# Side-chain replacements in a minibinder against a Microgenomates nucleotidyltransferase

The target was a nucleotidyltransferase from the Microgenomates group.

Target sequence: MTYVDRLTELKKALGRLKEAIPEVQNQLEKDGAIQRFEFVFELVWKTLKDYAEDRGRFDGASPKDAFRVAADLGLIDNPLIWFDFLKNRNEATHLYNEQKAEEIFLQIPDFIVSVENLISKISKA

Starting binder: NEEDLNSPEGKAERKRLLKEIRKLLRRYFKKAGLPPEEIKKEVRKYVRKARTRSLPQLRVLIEFLRAHQ

Folding the sequences together gives this model.
């Protein structure tokens, strides 16, 4: 799959996440939004991996490697914010508790803005 | 200049936005049923992270929190 194909899927998934956020009114809907965050996160780092590989710039295997290369390529300004998103994604896949779900939900607005900026950077590259 | 984070205008605007975020977060966690000690702790944690955000990002966070009061 080319990074362009994955970027297309990323845009769709981001749209679905953005649609869900204002509609969240209960725990079930919050859990659903968190699952959409997880899926968008997966598409982000895979898009960056595919982008970097296409340019001969990726020799790693992890989301952190993808974010470091993306920073080197000028696609993201601060990889530390993306490491925070990674922490939240990893916590979303572990044992559930309500306080952790709140933490993850509250960071989604920052995540959406960061993904939008990334898509813009990739599209202009 | 508001976009200049080191200018008086930028610092004043940042203070206003962070004050509003603090208020909205307290309401959010109170509605969620957290006891007062936990509310104070969680609000402090999220405001600390918010201090590193741009003014447009802080405005987006405010809109988000208002939608979930």
């Amino acid at each position: 799959m080319t990074y362009v194909d994955r970027l297309t899927e990323l845009k769709k998934a981001l749209g679905r996440l953005k649609e869900a956020i204002p509609e969240v009114q209960n725990q079930l809907e919050k859990d659903g939004a968190i699952q959409r965050f997880e899926f968008v996160f997966e598409l982000v780092w895979k898009t960056l991996k595919d982008y970097a590989e296409d340019r001969g710039r990726f020799d790693g295997a992890s989301p952190k490697d993808a974010f470091r290369v993306a920073a080197d390529l000028g696609l993201i300004d601060n990889p530390l914010i993306w490491f925070d998103f990674l922490k939240n994604r990893n916590e979303a896949t572990h044992l559930y508790n309500e306080q952790k779900a709140e933490e993850i939900f509250l960071q989604i607005p920052d995540f959406i803005v960061s993904v939008e900026n990334l898509i813009s950077k990739i599209s202009k590259a | 200049n508001e976009e200049d984070l080191n200018s008086p205008e930028g610092k004043a605007e940042r203070k206003r936005l962070l004050k509003e975020i603090r208020k909205l977060l307290r309401r959010y966690f109170k509605k969620a049923g957290l006891p007062p000690e936990e509310i104070k702790k969680e609000v402090r944690k999220y405001v600390r992270k918010a201090r590193t955000r741009s003014l447009p990002q802080l405005r987006v966070l405010i809109e988000f929190l208002r939608a979930h009061q």

Nothing was measured in the lab: all structures and effects on binding are model predictions.

## Step 1: F64Y

F64Y ranked far worse than the starting design, which remained the template (the best design so far). In the binder's third helix, Phe64 had nestled against the target's Ile21, Phe105, Leu106 and Pro109. With tyrosine there, the model could not place the binder reliably. Tyrosine adds only a hydroxyl, so this greasy patch probably lacked either the room or a hydrogen-bond partner for it.

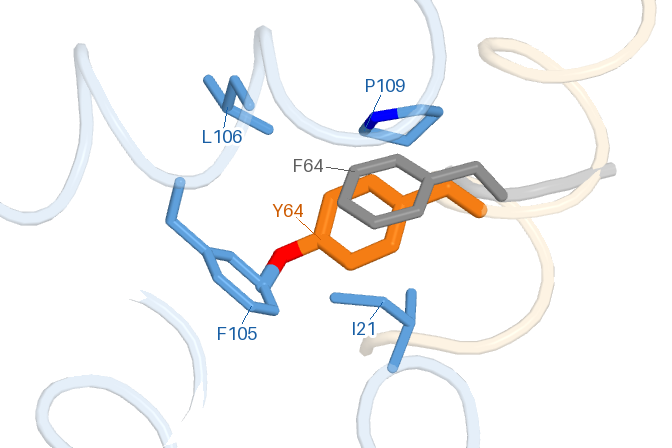
F64Y beside target Ile21, Phe105, Leu106 and Pro109, with the old side chain gray, the new one orange and the target's residues blue. The close-ups each come from a single predicted structure, whose polar contacts are dashed; only those that persist from model to model count as bonds in the text.

## Step 2: E38Y + Y46E + L65Q

Together, E38Y + Y46E + L65Q gave a large predicted loss and were dropped. Binder Tyr46, in helix 2, had hydrogen-bonded to the backbone of target Glu103 and rested against both Glu103 and Leu106. The binder's Glu38 (helix 2) and Leu65 (helix 3) had only grazed target Gln99 and Leu106, respectively. The variant had no dependable binding mode. Losing the Tyr46 contacts was a plausible cause, but this step could not separate the three replacements.

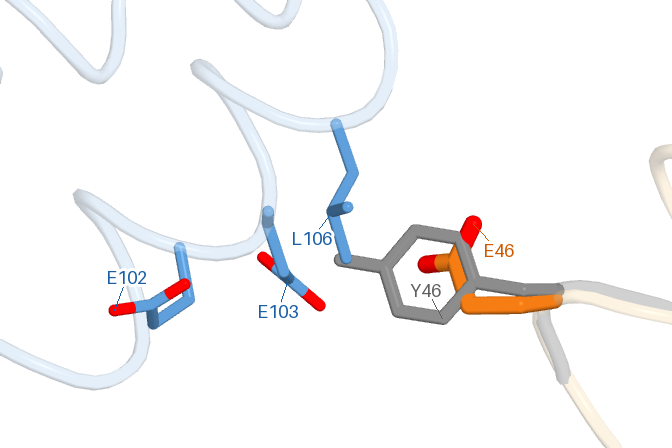
Y46E near target Glu102, Glu103 and Leu106, with the variant laid onto the earlier design's pose.

## Step 3: Y46E

On its own, Y46E made a poorer predicted binder, so the template stood. Its placement on the target was again uncertain. Glutamate removed the ring that had covered target Leu106 and would put a negative charge near target Glu103, both likely drawbacks. The loss was smaller than in step 2, suggesting that E38Y, L65Q or both had added to the damage there.

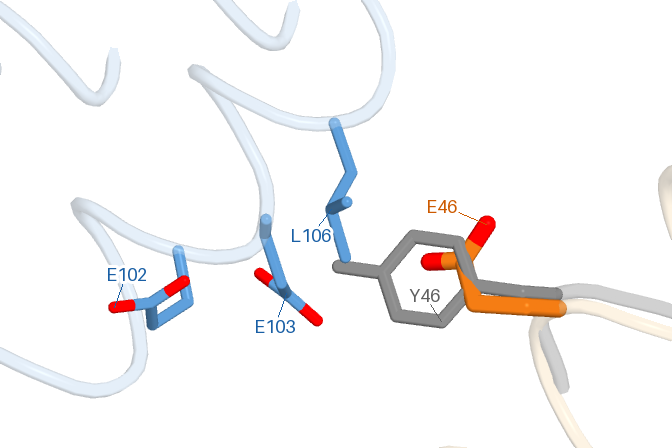
Y46E overlaid on the earlier design's pose, with target Glu102, Glu103 and Leu106.

## Step 4: H68V

Predicted binding was much weaker with H68V, which was discarded. His68, in the loop at the binder's C-terminus, had made a hydrogen bond to the backbone of target Ile21 while touching Ile21, Val24 and Phe105. The valine variant yielded no trustworthy complex. Its short, branched side chain cannot form hydrogen bonds and presumably could not cover the same surface.

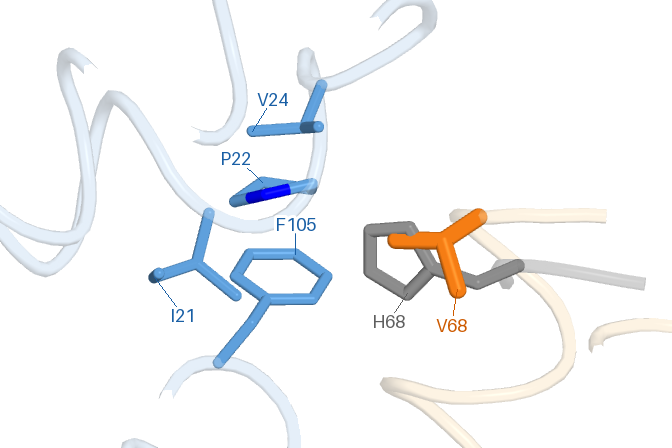
H68V with target Ile21, Pro22, Val24 and Phe105.

## Step 5: H68M

H68M ranked far below the template too, and was set aside. Methionine is longer and more flexible than valine, yet the model still found no convincing arrangement. Hydrophobic bulk was apparently not enough at this binder position. Both replacements lacked histidine's flat ring and its ability to hydrogen-bond to the backbone of target Ile21, and either feature may have mattered.

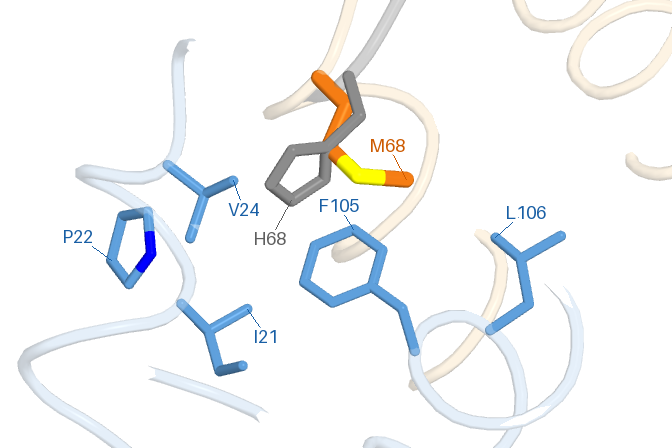
H68M with target Ile21, Pro22, Val24, Phe105 and Leu106.

## Step 6: R53M

R53M was expected to reduce affinity and was not kept. From the loop between binder helices 2 and 3, Arg53 had lain against target Asp110 and formed a salt bridge with it. Methionine preserved much of the length but none of the charge, and the binder's position became uncertain. That pointed to the ion pair as the useful part of this contact.

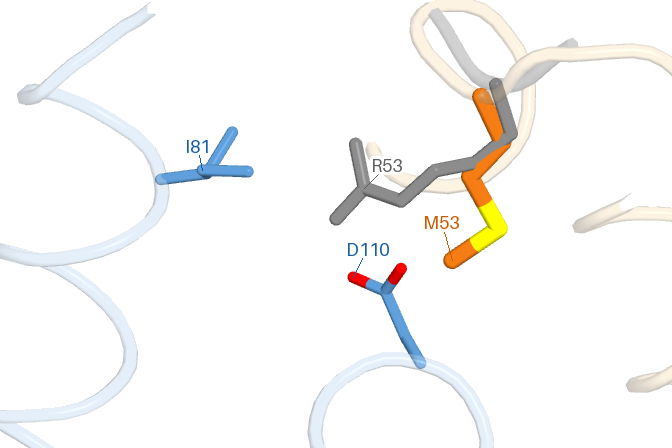
R53M near target Ile81 and Asp110.

## Step 7: A32K

A32K brought a predicted gain and became the new template. Ala32, in binder helix 1, had made no consistent contact. Lysine reached target Glu102, lying along it and forming a salt bridge, which seemingly outweighed the nearby positive charge of target Lys30.

Other contacts rearranged. Binder Lys49 took over from Lys45 as the salt-bridge partner of target Glu103, and binder Glu42 no longer sat close to that like charge. The binder's Tyr28 lost its hydrogen bond to target Lys30. The gain may therefore have reflected more than the new ion pair.

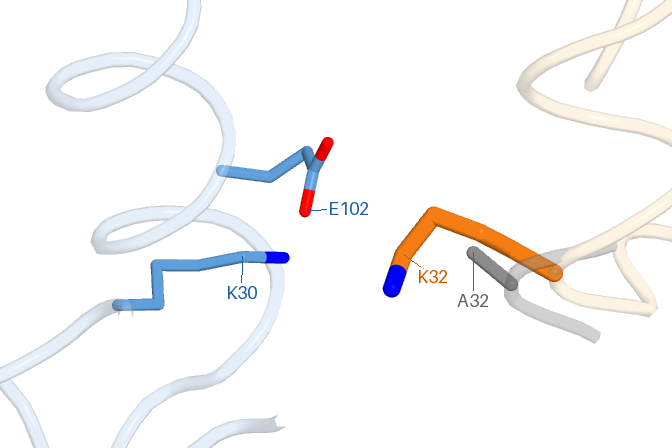
A32K with target Lys30 and Glu102.

## Step 8: Y28T

With Y28T the design ranked worse, and the A32K template was retained. Tyr28, in binder helix 1, had contacted target Glu102 and Leu106 and hydrogen-bonded to Glu102. Threonine still touched both but lost the hydrogen bond, and the whole binder shifted.

In the new position, binder Lys32 paired with target Glu98 and binder Leu34 met target Gln99. However, the binder's Glu42 came near target Glu103 again, and its Lys49 lost the bridge to that residue. Binder Arg53 and Val60 also stopped packing against target Asp110 and Val113, respectively. A long side chain at position 28 seemed to help hold the binder in register.

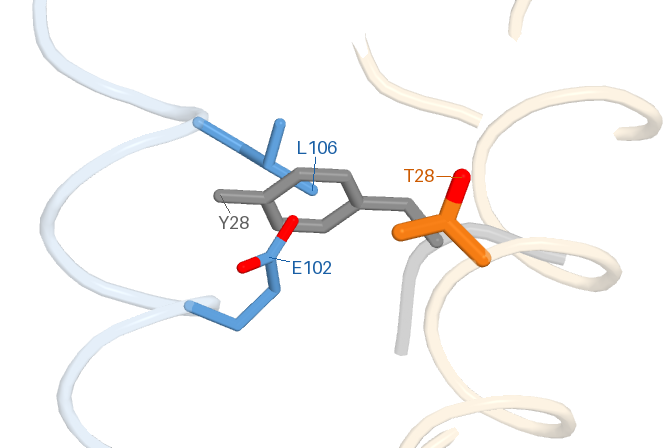
Y28T with target Glu102 and Leu106, the old binder laid onto the new pose.

## Step 9: L65M

L65M was a poorer predicted binder than the template and went no further. In binder helix 3, leucine and methionine alike only brushed target Leu106. The salt bridge to target Glu103 switched from binder Lys49 back to Lys45. These small differences did not explain the loss.

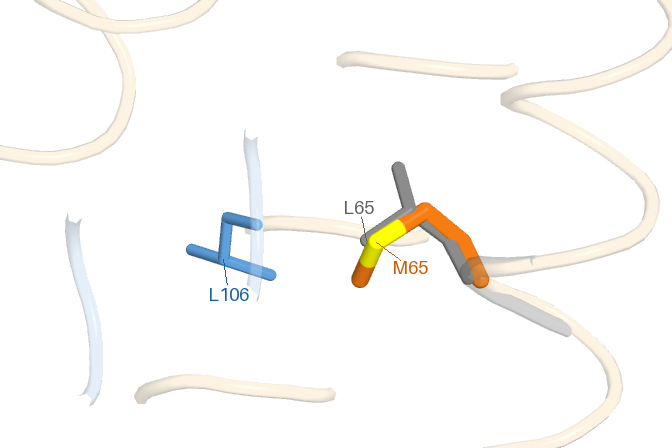
L65M beside target Leu106.

## Step 10: Y28V + K32P + Y46F

The combination Y28V + K32P + Y46F ranked far worse, leaving the template unchanged, and no reliable complex emerged. On the binder, valine could not supply Tyr28's hydrogen bond to target Glu102, and proline removed Lys32's salt bridge to the same residue while probably straining helix 1. Phenylalanine looked milder, since Tyr46 in this template only packed against target Leu106. Still, the loss could not be assigned to any one replacement.

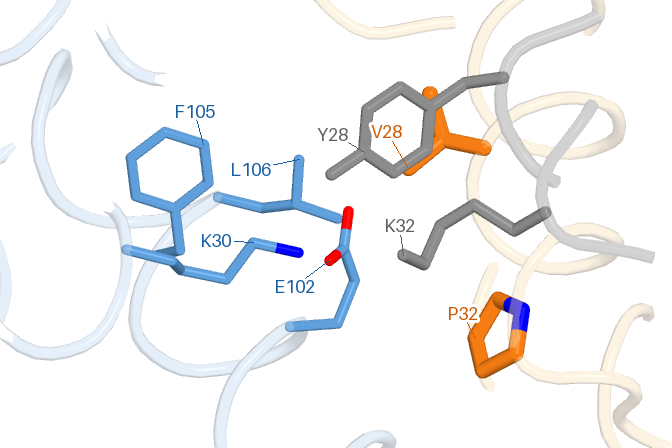
Y28V and K32P with target Lys30, Glu102, Phe105 and Leu106.

## Step 11: P56R

Predicted binding was stronger with P56R, which joined A32K in the template. Pro56, at the start of binder helix 3, had no regular partner on the target. Arginine lay across target Val113 and formed a salt bridge with Glu116. It likely suited this spot because its hydrocarbon stem could cover a nonpolar residue while its charged tip reached an acid beyond.

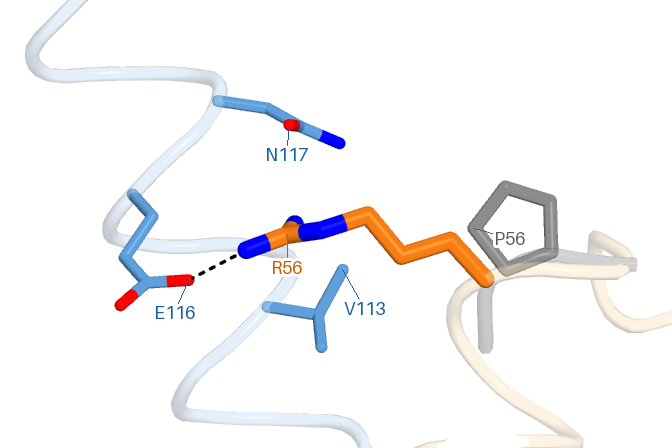
P56R with target Val113, Glu116 and Asn117.

## Step 12: Y28R + Q57V + L61F

Y28R + Q57V + L61F produced a large predicted gain, and all three were carried forward. Binder Arg28 traded tyrosine's hydrogen bond to target Glu102 for a salt bridge and kept the contact with Leu106, although it sat near the target's positive Lys30.

In binder helix 3, Gln57 had touched target Val113, whereas valine touched Asp110 as well. Binder Leu61 had contacted target Pro109, and the larger phenylalanine spanned both Pro109 and Leu106. The binder's Arg53 also gained packing against target Ile81. Better charge pairing and fuller hydrophobic coverage could both have contributed, but no replacement was tested alone.

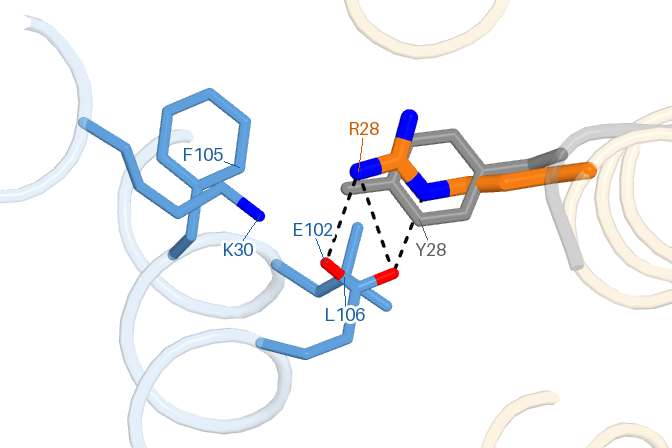
Y28R with target Lys30, Glu102, Phe105 and Leu106.

## Step 13: R28S

R28S was expected to reduce affinity sharply, so arginine stayed. Serine was presumably too short to replace binder Arg28's contacts with target Glu102 and Leu106, and the model no longer settled on a binding mode. Relief from the like charge of target Lys30 evidently did not compensate. As with threonine, shortening this side chain was costly, though the result did not show how much arginine had improved on tyrosine.

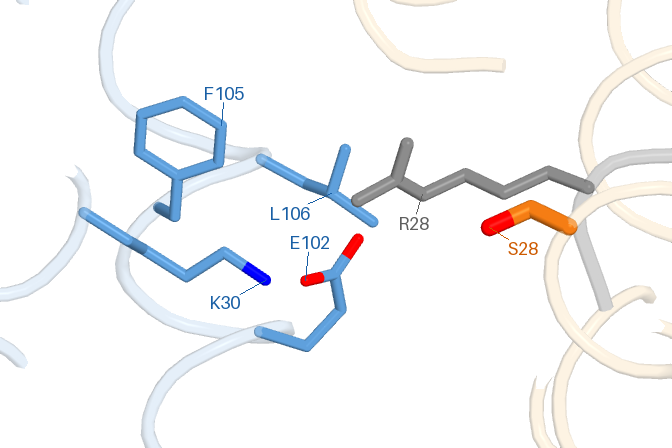
R28S with target Lys30, Glu102, Phe105 and Leu106.

## Step 14: Y46K + L65I + H68R

Predicted binding was far weaker for Y46K + L65I + H68R, and the set was rejected. In the template, binder Tyr46 had leaned on target Leu106, which binder Leu65 had just skimmed. The binder's His68 had hydrogen-bonded to the backbone of target Ile21 and contacted Ile21 and Phe105. The variant could not be positioned with confidence. Exchanging two rings for flexible, charged chains beside nonpolar surface was a likely problem, consistent with earlier losses at positions 46 and 68, but individual effects were unresolved.

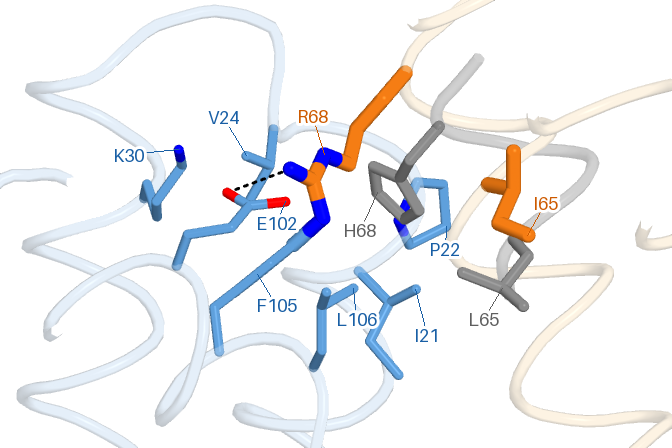
H68R and L65I with target Ile21, Pro22, Val24, Lys30, Glu102, Phe105 and Leu106.

## Step 15: L25R

L25R ranked far worse and was not adopted. Leu25, in binder helix 1, had made only glancing contact with target Leu106, yet arginine left the complex poorly defined. So slight a contact hardly accounted for the result. Leucine may have supported the binder's own core, or arginine may have brought charge into a hydrophobic part of the interface.

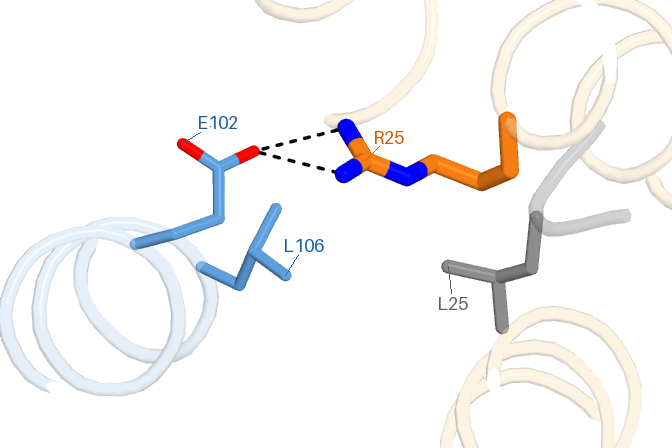
L25R near target Glu102 and Leu106.

## Step 16: V57L

V57L caused a large predicted loss, and the template kept valine. At this position in binder helix 3, both side chains contacted target Asp110 and Val113, so the contacts offered no explanation. Perhaps the longer leucine fitted less comfortably between the two proteins.

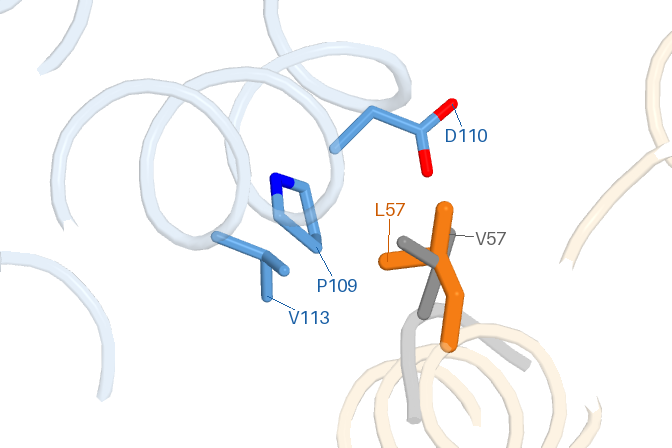
V57L with target Pro109, Asp110 and Val113.

## The best design

The template from step 12 was the best overall. It carried Y28R + A32K + P56R + Q57V + L61F, ranked far better than the start and had a confidently predicted interface.

Final binder: NEEDLNSPEGKAERKRLLKEIRKLLRRRFKKKGLPPEEIKKEVRKYVRKARTRSLRVLRVFIEFLRAHQ

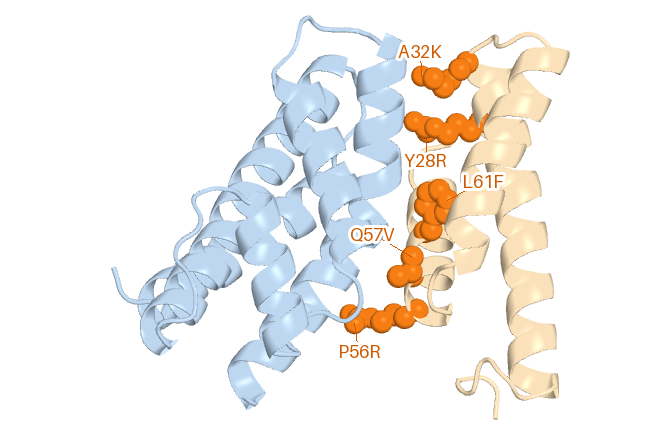
The whole final complex, with the target pale blue, the binder pale orange and the side chains that differ from the start as orange spheres.

## What this target wants from a binder

The predictions favored close nonpolar coverage of the target's Ile21, Phe105, Leu106, Pro109 and Val113. Binder Phe64 lay across most of this patch, supported by Phe29, Tyr46 and Phe61 on target Leu106, and by Val57 and Val60 on target Val113. At one end, the preferred residue was binder His68, offering both a ring and a hydrogen bond to the backbone of target Ile21.

Around that patch, the model favored long, positive side chains facing the target's acids: binder Arg28 and Lys32 at Glu102, Arg53 at Asp110, and Arg56 at Glu116, with a further hydrogen bond to Asn117. The gains from Lys32 and Arg56 were each isolated, whereas Arg28, Val57 and Phe61 were introduced only as a group.

On the binder, the predictions argued against short side chains at position 28, an acid at 46, loss of charge at 53 and aliphatic residues at 68. They also disfavored seemingly modest changes (a hydroxyl on Phe64, leucine at 57, methionine at 65) and arginine in place of Leu25, even though that leucine scarcely met the target.